# Substitutions in a nanobody modelled against a corrinoid adenosyltransferase

The target was a corrinoid adenosyltransferase from Verrucomicrobiota; the sequence may be one domain of it.

Target sequence: MSIATKTGDDGTTALLFRKRVSKTHPRVMTYGRVDELSSALGLCRAFSQDEVTKAAILQIQQQLIHFMGELATDDEDQERYQEKYGKDAITMDMVDRFSDLVKEKEETVTFRGWTFAGETVADAFFDQARTTCRRAERGVVALKESGATIRPELIQYLNRLADLLWLWGREHA

Starting nanobody, with residues numbered sequentially along the chain: DVQLQESGGGLVQAGGSLRLSCAASGSTFLFYAMGWWRQAPGKEREFVARIISGGRIDLADSVKGRFTISIDSAENTLALQMNRLKPEDTAVYYCFAKNGREYWGQGTQVTVSS

In silico complex, binder last:
Amino acid sequence: MSIATKTGDDGTTALLFRKRVSKTHPRVMTYGRVDELSSALGLCRAFSQDEVTKAAILQIQQQLIHFMGELATDDEDQERYQEKYGKDAITMDMVDRFSDLVKEKEETVTFRGWTFAGETVADAFFDQARTTCRRAERGVVALKESGATIRPELIQYLNRLADLLWLWGREHA
Amino acid sequence: DVQLQESGGGLVQAGGSLRLSCAASGSTFLFYAMGWWRQAPGKEREFVARIISGGRIDLADSVKGRFTISIDSAENTLALQMNRLKPEDTAVYYCFAKNGREYWGQGTQVTVSS
């Protein structure tokens, strides 16, 4: 079978559980923002010289697969998603681990007032990932405000990850 | 949810080398620091080596120049290369990781004969 299946040539795509929707469906647009974040994290991982940070980023990219799967699940299928994929779902424990890591790094990172990313290639990519993360968070918030079923863990995850990305950027400057 | 499993311990003659590995398993995890502690019979657990997010490596004075710590981020494994081993290095070696919580392995025995 060809990689080019042509099933989306009419401007539609499938959500999980084979539900066809417009490519501009709010859920499709929102998980597309998270997909962009994962790509930005890939650049951070490729250019970091810190093996601990590279391992962390890879784990986050793996978590984002499940983040996107949950976003790609329509409201009526959310219970079905949790039954089938819940063991890999985004959890508050993941958010708490980000919070703990942020706290540890705040104790060691020196703040020197206003600063701009770009001292190094790596710090620039971390800052771009940070802004991409905040844009994805705004997308999830907008999706929730439109009435979609969105667990609070998803928003908290992105909010905390953006803080961590800022600190990682400072460490790579 | 996170489990650390050490491997690579054993018996070695003084002057020899061993490589310890620590695999992390379980659900997704993030660490600020990973490292090695050891405990000799009748003594308290003591720090050996750690690597900290940001790339800093700390080594106990007693192992500087002989031990090297590294991480394989793709395999999510921590290693301790131990060269020029001495009988004083005989201990149970524990893998350690931290991110707001402390995680410890069960330990692997290293015995250095004279």

Nothing here was measured in a laboratory: the structures were modelled, and each effect was judged from a structure prediction model's own scoring of the interface.

## 1. Threonine 28 to alanine, serine 53 to arginine, lysine 98 to leucine

This triple variant was expected to hurt binding badly, and the starting design stayed the baseline. Binder Ser53, in CDR2, had hydrogen-bonded to target Thr53 and Lys105, while Lys98, in CDR3, had formed a salt bridge with target Glu104. Thr28, in CDR1, made only loose contact. The variant's pose was too uncertain to show new contacts. Leucine has no charge to replace the lysine's, a likely cost, but the three effects cannot be separated.

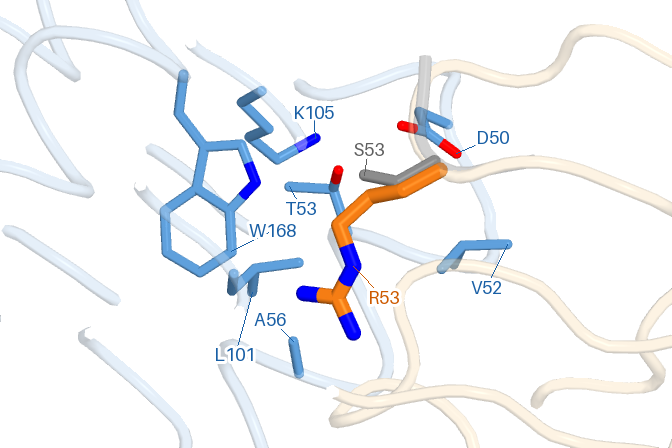
Close-up of serine 53 to arginine laid onto the earlier design's pose, with the old side chain gray, the new one orange, and target residues including Val52, Thr53 and Lys105 blue. Each close-up shows one of several predicted models, with close polar atoms joined by dashes; the description keeps to bonds found in a majority of the models.

## 2. Threonine 28 to asparagine

The predicted effect of this single substitution in CDR1 was positive, and the variant became the baseline. Thr28 had only skimmed target Gln59, Gln63, Met94 and Arg97. Asn28 hydrogen-bonded to target Asp93 and lay firmly against Met94 and Arg97. The longer, polar amide side chain probably suited this mixed surface better than threonine's short one.

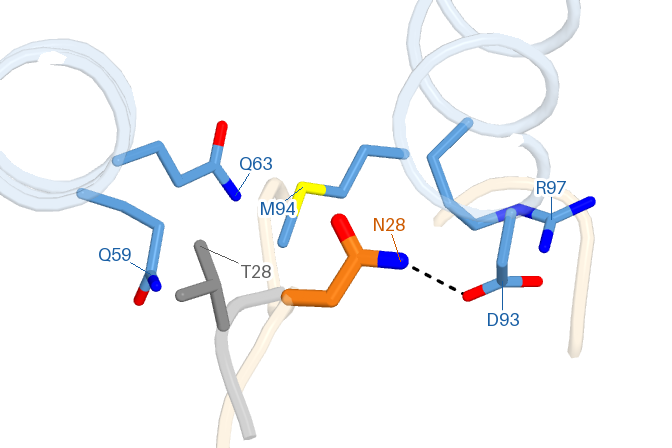
Close-up of threonine 28 to asparagine, with target residues including Asp93, Met94 and Arg97.

## 3. Asparagine 28 to leucine, arginine 101 to tryptophan

Together these substitutions were expected to hurt binding severely, so the baseline was kept. Asn28 had hydrogen-bonded to target Asp93, and Arg101, in CDR3, had formed a salt bridge with the same residue. No reliable pose emerged for the variant. Neither leucine nor tryptophan carries a charge to pair with the aspartate, which may explain part of the loss, though the pair leaves the shares unknown.

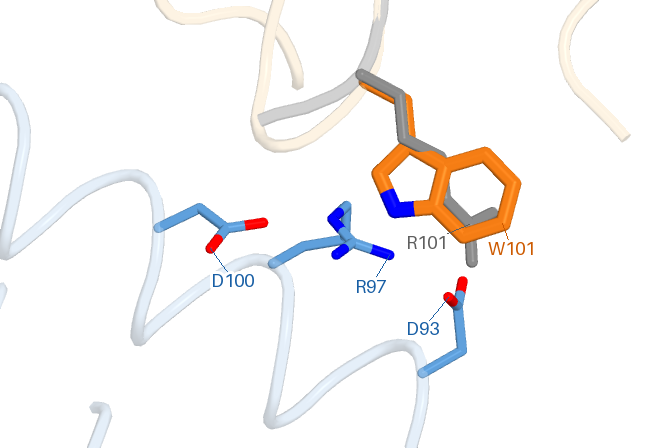
Close-up of arginine 101 to tryptophan laid onto the earlier design's pose, with target Asp93, Arg97 and Asp100.

## 4. Phenylalanine 31 to asparagine, arginine 101 to glutamate

The predicted effect was strongly negative, and the baseline did not change. Phe31, in CDR1, had been only near target Val52, and Asn31 was likewise only near Val52 and Leu101. At position 101 the salt bridge to target Asp93 disappeared, and Glu101 held no lasting contact. Glutamate has the same negative charge as Asp93, so repulsion is a plausible reason. Contacts made by binder Asn28, Phe29 and Ser73 were also lost, and the variant does not isolate either substitution.

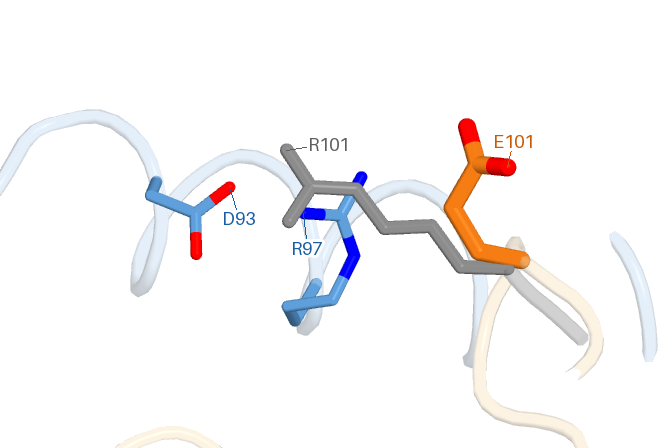
Close-up of arginine 101 to glutamate, with target Asp93 and Arg97.

## 5. Asparagine 28 to isoleucine, arginine 101 to lysine

This pair was expected to make little difference, and the baseline was retained. The modelled binder shifted on the target, and neither Ile28 nor Lys101 kept a lasting contact there. Binder Ser25 and Ser27 gained backbone hydrogen bonds to target Arg97, while Phe29, Leu30 and Ser53 lost contacts. These gains may have offset the losses, but the contacts do not settle the matter.

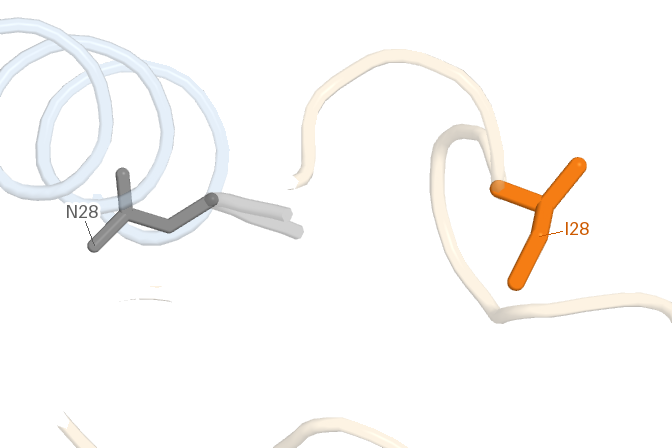
Close-up of asparagine 28 to isoleucine, with the old binder laid onto the new pose and no target residue close enough to be drawn.

## 6. Phenylalanine 31 to tryptophan, serine 53 to asparagine

The variant was expected to hurt binding by a wide margin, leaving the baseline in place. Phe31 had made only slight contact with target Val52. Ser53 had rested against Val52 and hydrogen-bonded to target Thr53 and Lys105. The model gave no dependable placement for the replacements. Both are larger than the originals, so crowding is possible, but their effects remain tangled.

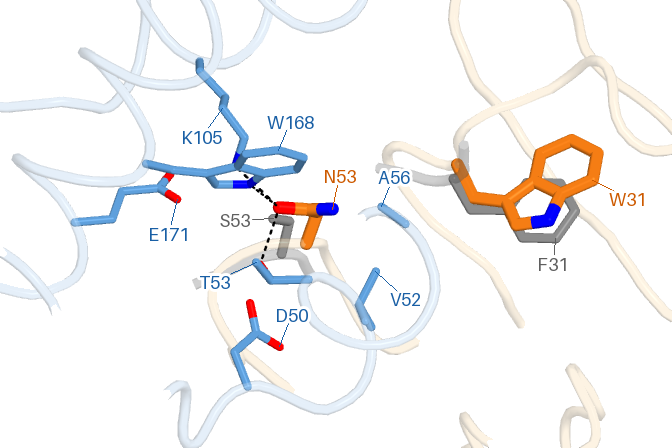
Close-up of phenylalanine 31 to tryptophan and serine 53 to asparagine, with target residues including Val52, Thr53 and Lys105.

## 7. Serine 27 to asparagine, leucine 30 to isoleucine, arginine 101 to lysine

The predicted effect of this triple variant was positive and large, and it became the baseline. In CDR1, Ser27 had only brushed target Gln59. The side chain of Asn27 hydrogen-bonded to the backbone of target Lys87, and its own backbone bonded to target Gln63. Ile30 kept contact with target Ala56 and Gln59 but lost Ile60 and Phe98. Lys101 preserved the salt bridge to target Asp93, as its positive charge would allow. Asn28 also gained hydrogen bonds to Gln59 and Gln63. The new polar contacts may account for much of the gain, but no single substitution can be credited.

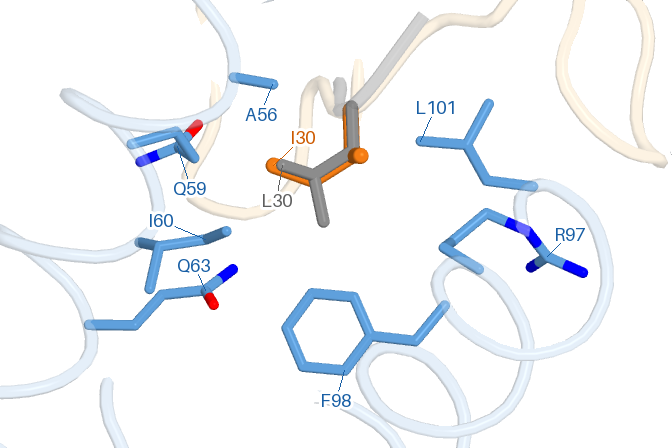
Close-up of leucine 30 to isoleucine, with target residues including Ala56, Gln59, Ile60 and Phe98.

## 8. Isoleucine 52 to lysine

Alone, this CDR2 substitution was expected to hurt binding, and the baseline stood. Both Ile52 and Lys52 lay only at the edge of target Asp50 and Val52, with no salt bridge formed by the lysine. The one recorded loss was elsewhere: the backbone hydrogen bond from binder Asn28 to target Gln59. The local contacts do not explain the result.

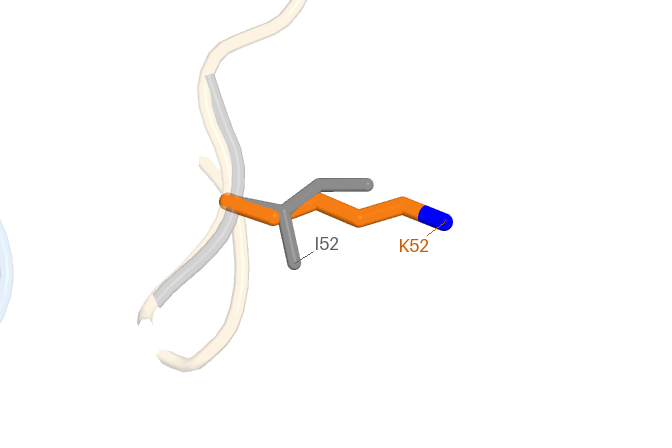
Close-up of isoleucine 52 to lysine, with no target residue close enough to be drawn.

## 9. Phenylalanine 29 to alanine, isoleucine 52 to lysine

The predicted effect of this pair was positive, and the variant became the baseline. Phe29, in CDR1, had pressed against target Gln59 and bonded to it through its backbone; Ala29 was merely close by. Lys52 again made only marginal contact. Elsewhere, binder Asn27 reached target Met94, Asn76 reached Gln59, and the backbone of Ser53 bonded to Lys105, although Asn28 and Asn99 lost hydrogen bonds. The smaller alanine may have let neighboring residues settle closer. Since lysine 52 alone had been unfavorable, alanine 29 appeared to help in its presence; its effect without that lysine was not tested.

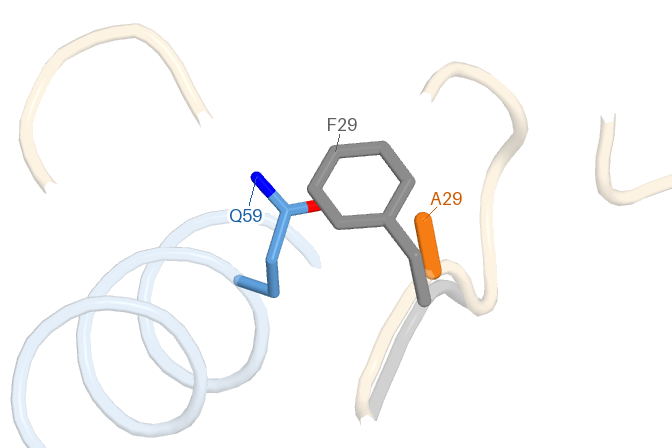
Close-up of phenylalanine 29 to alanine, with target Gln59.

## 10. Asparagine 28 to serine, lysine 52 to asparagine, glycine 100 to isoleucine

This combination was expected to hurt binding greatly, and the baseline was unchanged. Asn28 had hydrogen-bonded to target Gln63 and Asp93 and touched Met94. Lys52 and Gly100, the latter in CDR3, had made only passing contact. The variant's pose could not be trusted for new contacts. Serine's shorter side chain may not have spanned the same polar sites, but the other two changes could also have contributed.

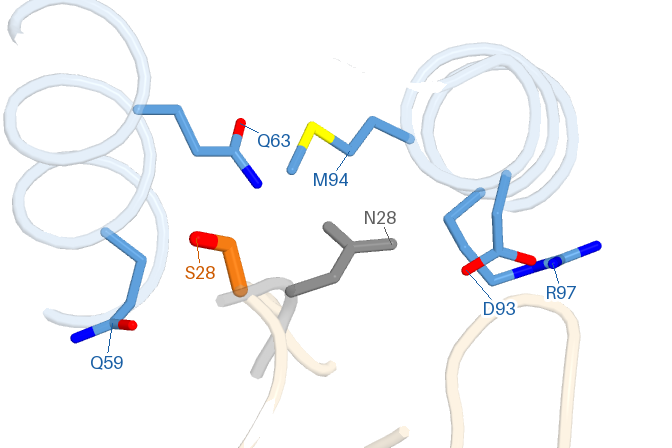
Close-up of asparagine 28 to serine laid onto the earlier design's pose, with target residues including Gln63, Asp93 and Met94.

## 11. Phenylalanine 31 to histidine, tyrosine 32 to asparagine, isoleucine 51 to arginine

The predicted effect was heavily negative, so the baseline remained. Tyr32, in CDR1, had lain against target Leu101 and Glu104, and Ile51, in CDR2, against target Val52. Phe31 had been only a peripheral neighbor of Val52. The replacements had no confidently modelled position. Putting a charged arginine where isoleucine met valine was probably unfavorable, though the three changes were not separated.

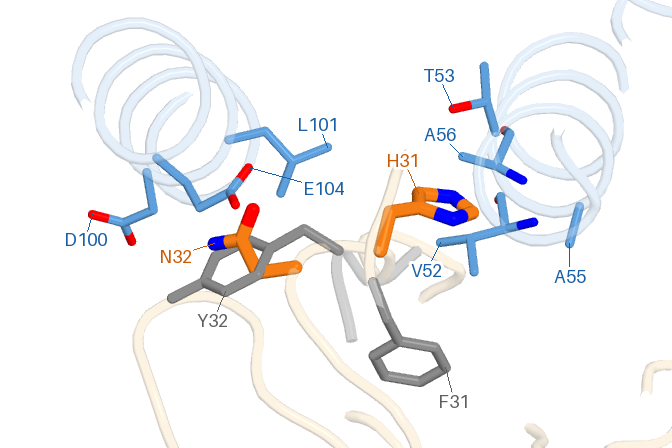
Close-up of phenylalanine 31 to histidine and tyrosine 32 to asparagine laid onto the earlier design's pose, with target residues including Val52, Leu101 and Glu104.

## 12. Phenylalanine 31 to alanine, isoleucine 51 to leucine

This pair, too, was expected to be very harmful, and the baseline carried forward. The direct contacts hardly changed: Ala31 stayed near target Val52, and Leu51 still rested against it. Ala29 gained a backbone hydrogen bond to target Gln59, but Ser53 lost its backbone bond to Lys105 and Asn76 lost contact with Gln59. These modest shifts do not clearly explain so large an effect.

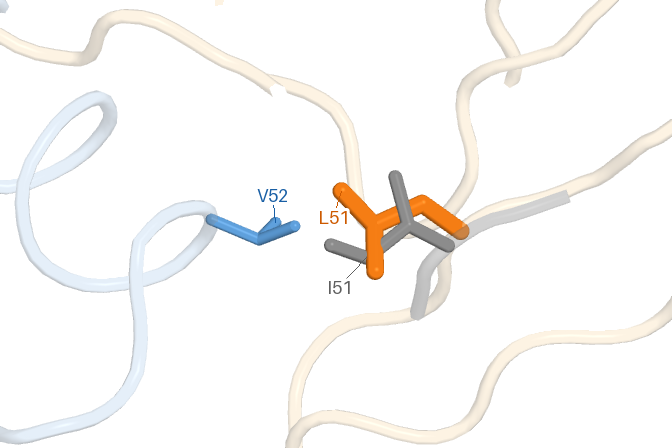
Close-up of isoleucine 51 to leucine, with target Val52.

## 13. Glycine 54 to threonine

This lone CDR2 substitution was expected to hurt binding sharply, and the baseline held. Gly54 had hydrogen-bonded to target Asp50 through its backbone. With threonine, the model no longer offered a confident pose. Glycine has no side chain, so the added bulk may have prevented the close approach that this bond needed.

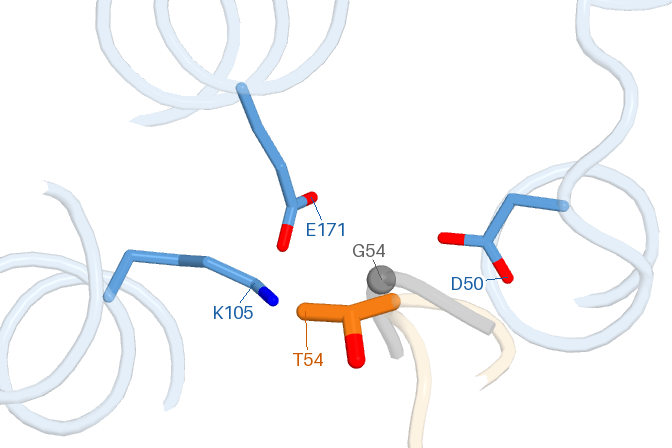
Close-up of glycine 54 to threonine laid onto the earlier design's pose, with target Asp50, Lys105 and Glu171.

## 14. Serine 53 to aspartate

The predicted effect of this single substitution was strongly negative, and the baseline was not replaced. Ser53 had touched target Val52, hydrogen-bonded to Thr53 and Lys105, and bonded to Lys105 through its backbone as well. Asp53 could not be placed with confidence. A negative charge might have been thought to suit Lys105, but aspartate is also larger than serine, and crowding is one possible reason for the loss.

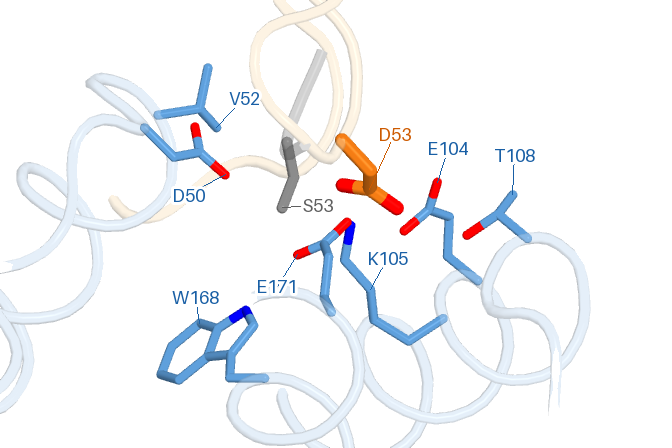
Close-up of serine 53 to aspartate laid onto the earlier design's pose, with target residues including Val52, Thr108, Lys105 and Glu171.

## 15. Tyrosine 32 to histidine, arginine 56 to lysine

The variant was expected to hurt binding, and the baseline stayed in force. Tyr32 had touched target Leu101 and Glu104; His32 kept only Glu104. Position 56, in CDR2, had no lasting target contact before or after. Histidine's smaller ring may have left Leu101 less well covered. The backbone bond from binder Ser53 to target Lys105 was also lost, and the two substitutions were not tested apart.

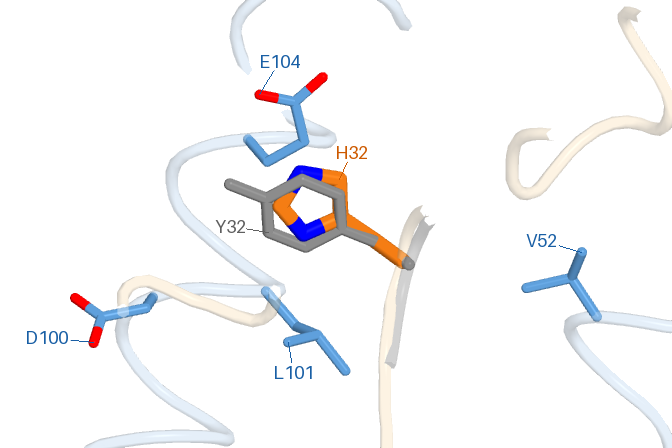
Close-up of tyrosine 32 to histidine, with target residues including Leu101 and Glu104.

## 16. Lysine 52 to leucine, serine 53 to histidine

The predicted effect was negative and large, and the baseline was again kept. Leu52, like Lys52, was only near target Asp50 and Val52. His53 lost the hydrogen bonds that Ser53 had made to target Thr53 and Lys105, and the binder's pose shifted. Histidine's greater size probably disturbed this close contact, although leucine 52 may also have mattered.

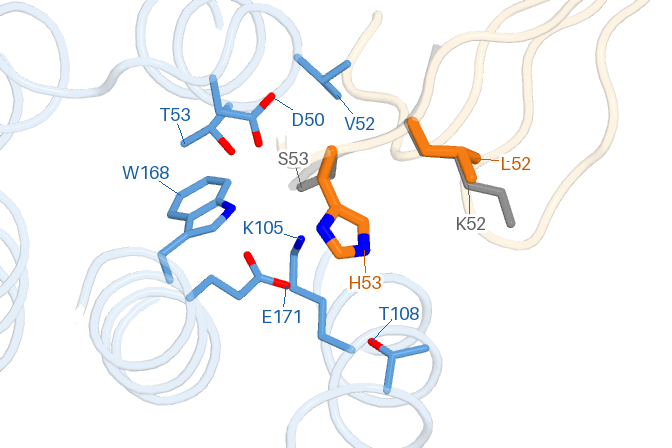
Close-up of lysine 52 to leucine and serine 53 to histidine, with target residues including Asp50, Val52, Thr53 and Lys105.

## Final design

The best-predicted design was the variant from section 9. It differed from the start by asparagine 27, asparagine 28, alanine 29, isoleucine 30, lysine 52 and lysine 101, and its predicted advantage over the start was large.

Final nanobody sequence: DVQLQESGGGLVQAGGSLRLSCAASGNNAIFYAMGWWRQAPGKEREFVARIKSGGRIDLADSVKGRFTISIDSAENTLALQMNRLKPEDTAVYYCFAKNGKEYWGQGTQVTVSS

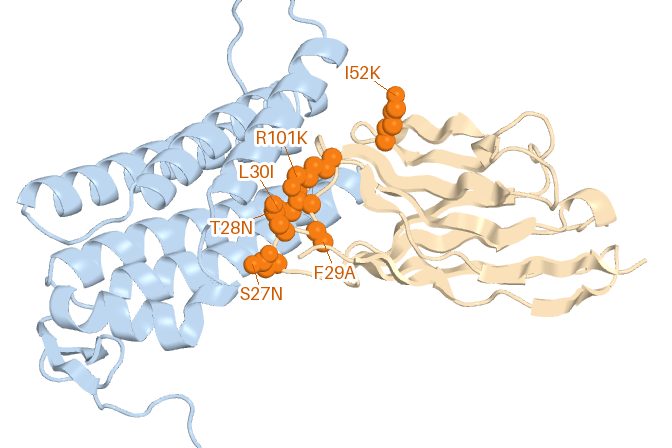
The whole final complex, with the target pale blue, the binder pale orange, and the side chains that differ from the start as orange spheres.

## What this target wants from a binder

In CDR1, the predictions favored polar asparagines at 27 and 28, facing target Gln63, Lys87, Asp93 and Met94. The case for Asn28 over threonine was the clearest, though isoleucine 28 with lysine 101 made little difference in a shifted pose. Tyr32 appeared worth keeping against target Leu101 and Glu104, and every variant that changed Phe31 fared far worse, always alongside another substitution.

In CDR2, the predictions favored small residues: serine at 53, bonded to target Thr53 and Lys105, and glycine at 54, beside Asp50. Aspartate 53 and threonine 54 were each strongly unfavorable alone. Ile51 suited target Val52, though its replacements were tested only in combinations. Lysine 52 was favored only together with alanine 29.

In CDR3, position 101 appeared to need a positive charge facing target Asp93. Lysine was tolerated, whereas glutamate and tryptophan appeared only in much poorer combinations. The predictions therefore advised against added bulk at 53 and 54, and, less certainly, against losing the positive charge at 101.